# Side-chain replacements in a nanobody against 4-coumarate--CoA ligase-like 5

The target was 4-coumarate--CoA ligase-like 5 from Myrmicinae.

Target sequence, possibly a single domain: MFSVTSTWHCTGDYGYYEKDGKLIIIDNINRLIKYKEYHISPLRIEKVLQWHPAVAEVTVLPVPDIDNGQHPRAFIEIKHGAKVTAEDLNQLVEEHLPDIYKLRGGVYVTTLMPHLPNGKIDRMLVQRRSLSTL

Starting nanobody, numbered sequentially rather than by an antibody scheme: QVQLVESGGGLVQSGDSLRLSCTASGRLSDFKKVGWYRQAPGKRRELVADILGSKFTNYADSVKGRFTISRDNTKDTVYLQMNSLKPEDTAVYYCNARKSPFSPAYWGKGTQVTVSS

Every structure and change in binding described here was predicted by computation, and none was measured.

## 1. Phe102→Ile

In this binder, Phe102→Ile greatly reduced predicted binding. In the starting design, which served as the first template, Phe102 of CDR3 rested against the target's helical residues Arg44, Lys47 and Val48 and its loop residue Leu97. With isoleucine, the nanobody could not be placed reliably. Isoleucine is also hydrophobic, so the size and flat face of the ring probably mattered. The template kept Phe102.

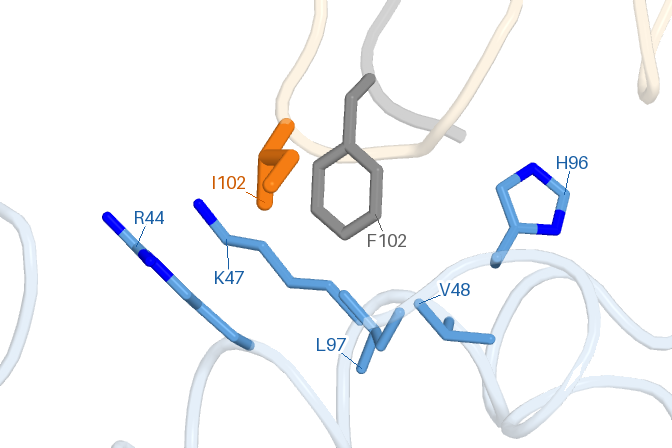
Phe102→Ile beside target Arg44, Lys47, Val48 and Leu97, with the old side chain gray, the new one orange and target residues blue. Dashes in these pictures mark polar contacts in a single prediction; a bond that most other predictions lack is treated as absent in the text.

## 2. Pro101→Lys

Pro101→Lys was expected to come out far behind the template if tested. Pro101, also in CDR3, nestled against target Val48, Trp51 and His96, whereas the variant had no dependable binding position. A long, charged side chain presumably suited this largely nonpolar patch poorly, and the loop also lost proline's restraint on its backbone. The replacement was dropped.

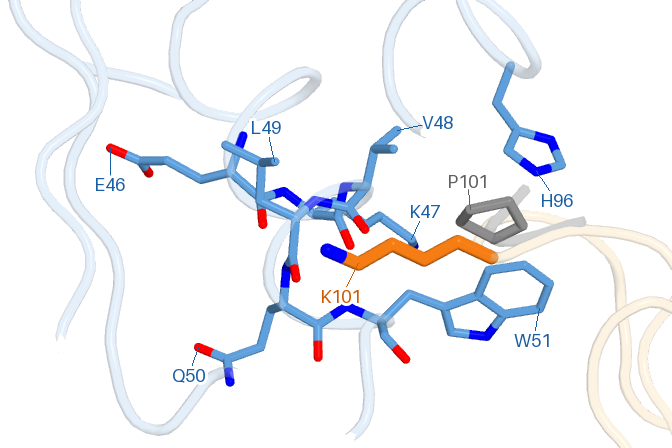
Pro101→Lys laid onto the template's pose, near target Lys47, Val48, Trp51 and His96.

## 3. Lys33→Tyr

The computed affinity of the Lys33→Tyr variant fell far below that of the template. Lys33 of CDR1 lay against target Trp51 and donated a hydrogen bond to its backbone. No convincing complex emerged with tyrosine, whose rigid ring may have been unable to follow the path of the slender lysine chain. Lys33 stayed.

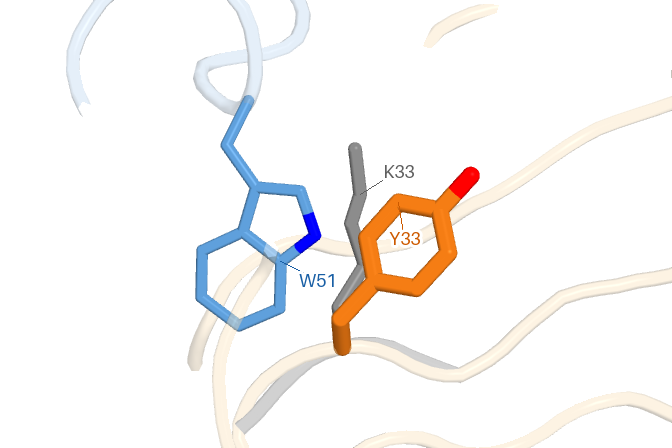
Lys33→Tyr laid onto the template's pose, beside target Trp51.

## 4. Pro101→Val

For Pro101→Val, the predicted outcome was a large loss of affinity. Valine contacted target Lys47 and Trp51 but gave up proline's contacts with Val48 and His96. Elsewhere, binder Lys32 met target His96 and lost its salt bridge to Glu95. Binder Leu52 parted from target Pro53, and binder Asn58 lost its hydrogen bond to target Lys79.

Since a small nonpolar residue also fared badly here, charge alone could not account for both results at this position. Proline's ring probably shaped CDR3 in a way that seated the other loops as well. The template was unchanged.

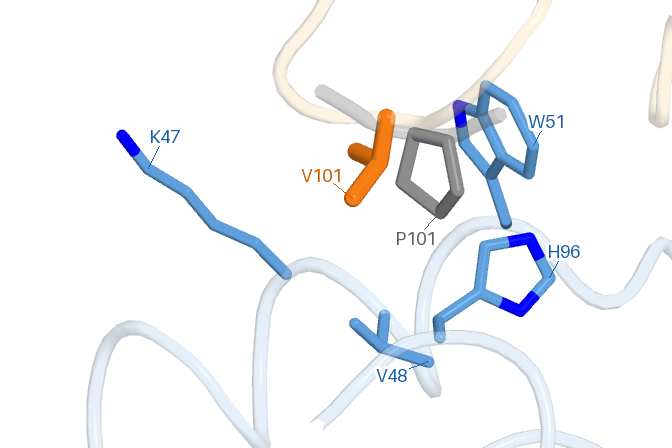
Pro101→Val with target Lys47, Val48, Trp51 and His96.

## 5. Asn58→Asp

The Asn58→Asp variant was predicted to engage the target more strongly than the template did. Asn58 of CDR2 had touched target Pro53 and formed a hydrogen bond with Lys79, both loop residues. Aspartate preserved the Pro53 contact, lay against Lys79 and formed a salt bridge with it. Because asparagine and aspartate are almost the same shape, the gain most likely came from adding a complementary charge without disturbing the fit. This variant became the template.

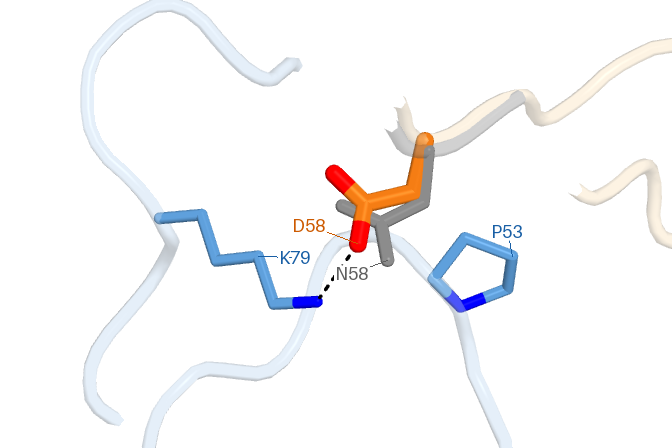
Asn58→Asp with target Pro53 and Lys79.

## 6. Thr57→Asn

Relative to the new template, Thr57→Asn lowered the modelled affinity. Both side chains at this CDR2 position only grazed target Pro53, so direct contacts did not explain the loss. Binder Phe56 lost a contact with target Val84, while binder Pro101 gained one with target Lys47. Asparagine may therefore have acted indirectly, by shifting its neighbor Phe56. Thr57 was retained.

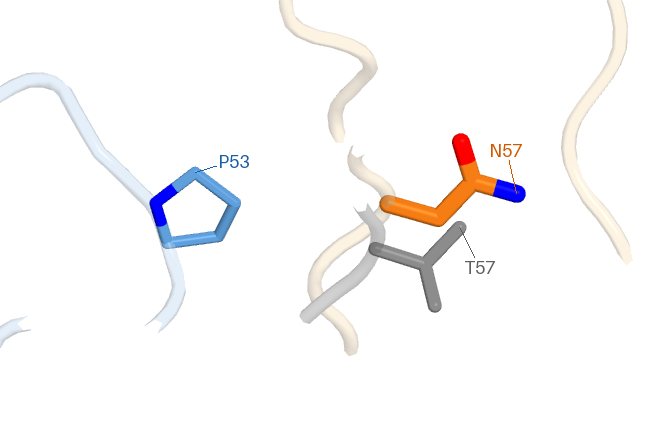
Thr57→Asn beside target Pro53.

## 7. Thr57→Ser

In this binder, Thr57→Ser left predicted binding about the same. Serine, like threonine, made only glancing contact with target Pro53. Threonine's methyl group thus seemed dispensable, and a small hydroxyl side chain may have preserved the local shape better than asparagine did. With no clear gain, the template stood.

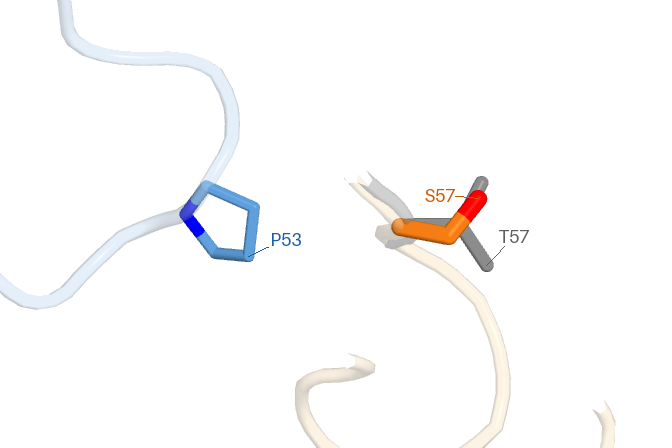
Thr57→Ser beside target Pro53.

## 8. Lys33→Ile

In a test, Lys33→Ile was expected to trail the template by a wide margin. Lysine had supplied both packing and a backbone hydrogen bond at target Trp51, but the variant's position on the target was uncertain. Isoleucine's short, branched side chain cannot donate a hydrogen bond, which suggested that nonpolar bulk alone was insufficient here. The replacement was discarded.

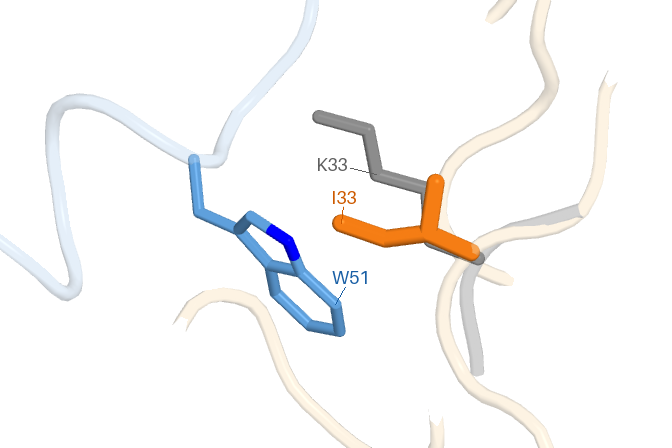
Lys33→Ile laid onto the template's pose, beside target Trp51.

## 9. Phe102→Leu

Set against the template, the predicted affinity of the Phe102→Leu variant came out far behind. Phenylalanine had spanned target Arg44, Lys47, Val48 and Leu97, while leucine gave no trustworthy arrangement of the complex. Leucine and isoleucine branch differently yet fared alike, strengthening the inference that this surface favored a broad aromatic ring. Phe102 remained.

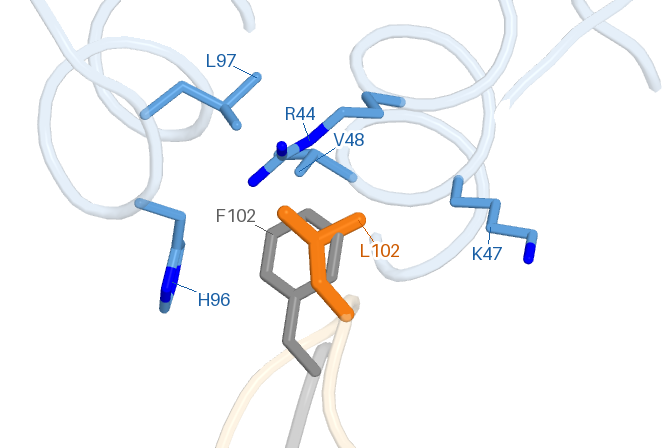
Phe102→Leu with target Arg44, Lys47, Val48 and Leu97.

## 10. Arg98→Gln

For Arg98→Gln, the predicted outcome was a gain of affinity. Arg98 of CDR3 had scarcely met target Trp51, whereas glutamine both settled against it and formed a hydrogen bond with it. The shorter, neutral amide apparently fitted beside the tryptophan better than the long, charged arginine had. Gln98 joined Asp58 in the template.

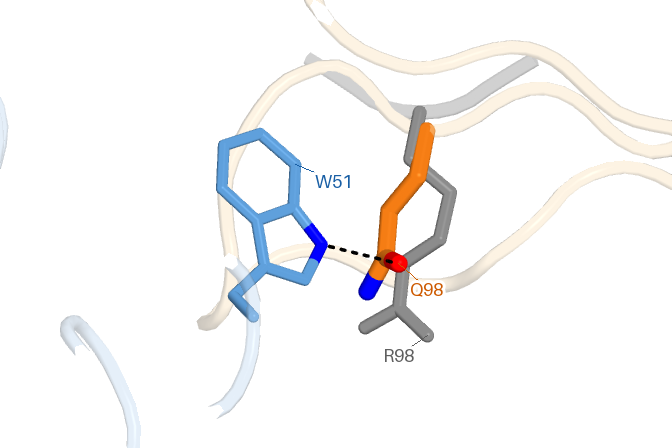
Arg98→Gln beside target Trp51.

## 11. Lys33→Arg

As modelled, the Lys33→Arg variant engaged the target less strongly than the updated template did. Arginine still lay against target Trp51 but lost the hydrogen bond to its backbone, and a new contact between binder Lys32 and target Glu95 evidently did not compensate. Arginine was less damaging than tyrosine or isoleucine, perhaps because it is long, flexible and positive like lysine. Together, these replacements pointed to the placement of lysine's amino group as the likely requirement. The template kept Lys33.

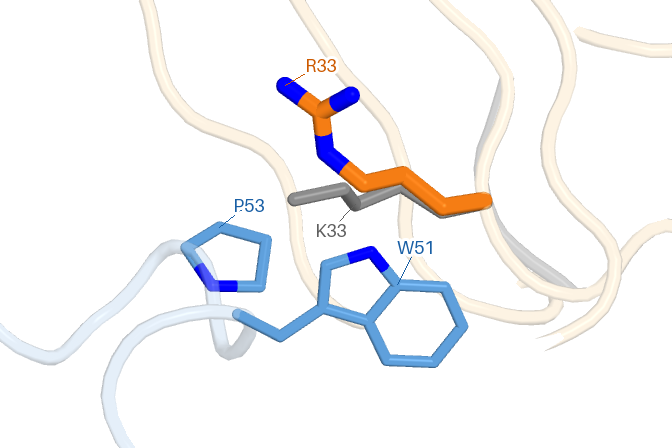
Lys33→Arg with target Trp51 and Pro53.

## 12. Phe102→Glu

With Phe102→Glu, computed affinity dropped sharply relative to the template. Of the ring's contacts with target Arg44, Lys47, Val48 and Leu97, only a faint brush with Lys47 survived. An acid might seem a natural partner for arginine and lysine, but no salt bridge appeared. Those target residues probably contributed the hydrocarbon parts of their side chains to a surface better suited to a ring. The variant was set aside.

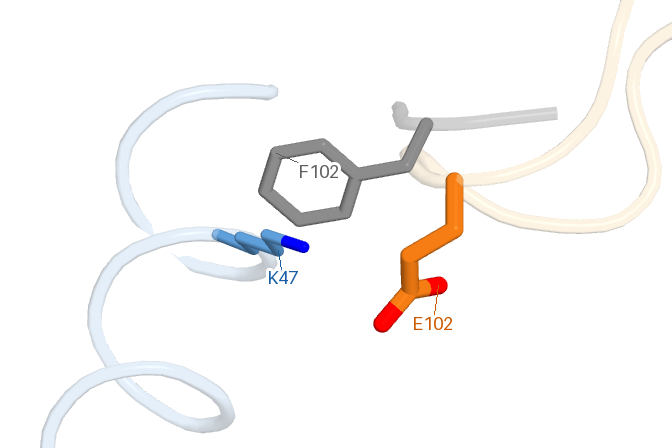
Phe102→Glu near target Lys47, with the template laid onto the variant's pose.

## 13. Lys32→Arg

In this binder, Lys32→Arg did not appreciably alter predicted binding. Lys32 of CDR1 leaned on target Trp51 and formed a salt bridge with the helical residue Glu95. Arginine maintained both interactions and added packing against Glu95. Unlike position 33, this site seemed to accept either long, positive side chain. The extra contact brought no clear benefit, and Lys32 stayed.

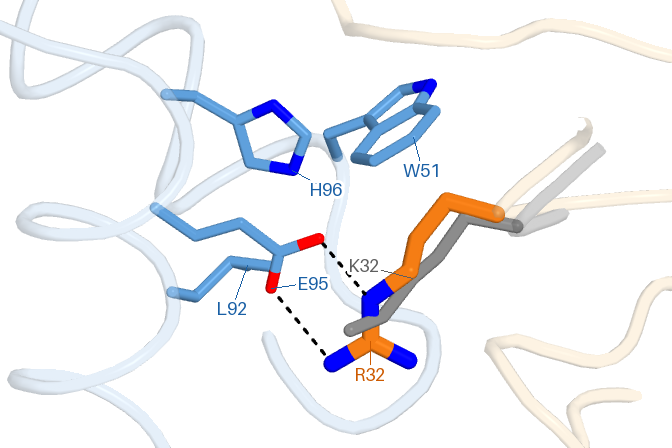
Lys32→Arg with target Trp51, Leu92, Glu95 and His96.

## 14. Lys32→Tyr

Lys32→Tyr was expected to finish far behind the template if tested. The variant had no well-defined binding mode, so its contacts could not be read. Tyrosine cannot form the salt bridge with target Glu95 that lysine and arginine shared, and its ring may also have crowded target Trp51. It was not carried forward.

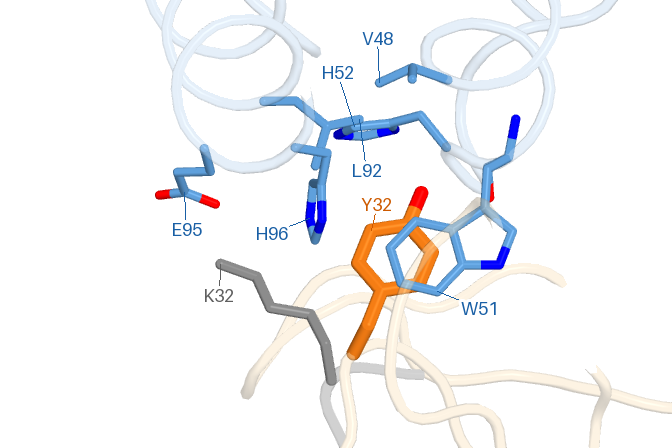
Lys32→Tyr laid onto the template's pose, near target Trp51, Leu92, Glu95 and His96.

## 15. Ser100→Gly

The predicted affinity of the Ser100→Gly variant came out roughly even with the template. Both residues at this CDR3 position only skimmed target Trp51 and His96, so the serine side chain probably contributed little. Binder Lys33 gained a contact with target Pro53, without evident effect. The template kept Ser100.

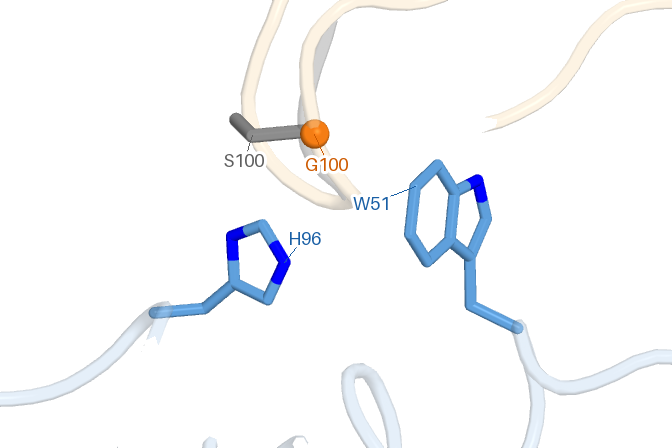
Ser100→Gly with target Trp51 and His96.

## The final design and the target's preferences

The best design carried Asn58→Asp and Arg98→Gln. Its predicted binding was far better than that of the starting nanobody, and its interface was modelled with confidence.

Final sequence: QVQLVESGGGLVQSGDSLRLSCTASGRLSDFKKVGWYRQAPGKRRELVADILGSKFTDYADSVKGRFTISRDNTKDTVYLQMNSLKPEDTAVYYCNAQKSPFSPAYWGKGTQVTVSS

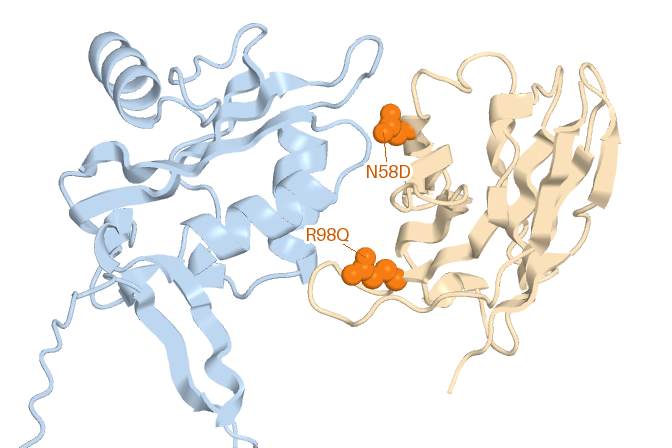
The final complex, with the target pale blue, the binder pale orange and the side chains from Asn58→Asp and Arg98→Gln as orange spheres.

The predictions favored a binder that surrounded target Trp51, using Lys32, Lys33, Leu52, Gln98 and Pro101. In CDR1, they called for lysine or arginine at position 32 to pair with target Glu95, and lysine at 33 to reach the Trp51 backbone. In CDR3, they preferred a hydrogen-bonding glutamine at 98, proline at 101, and a phenylalanine ring at 102 against target Arg44, Lys47, Val48 and Leu97.

In CDR2, they favored aspartate at 58 opposite target Lys79. Binder Asp50, Leu52 and Phe56 covered target Pro53, with Phe56 also reaching His52, Val84 and Asp88, but these binder positions were never varied.

Serine at 57 and glycine at 100 were tolerated at the rim. The changes to avoid, by these predictions, were asparagine at 57, tyrosine at 32, the loss of Lys33 or Pro101, and an aliphatic or acidic side chain in place of Phe102.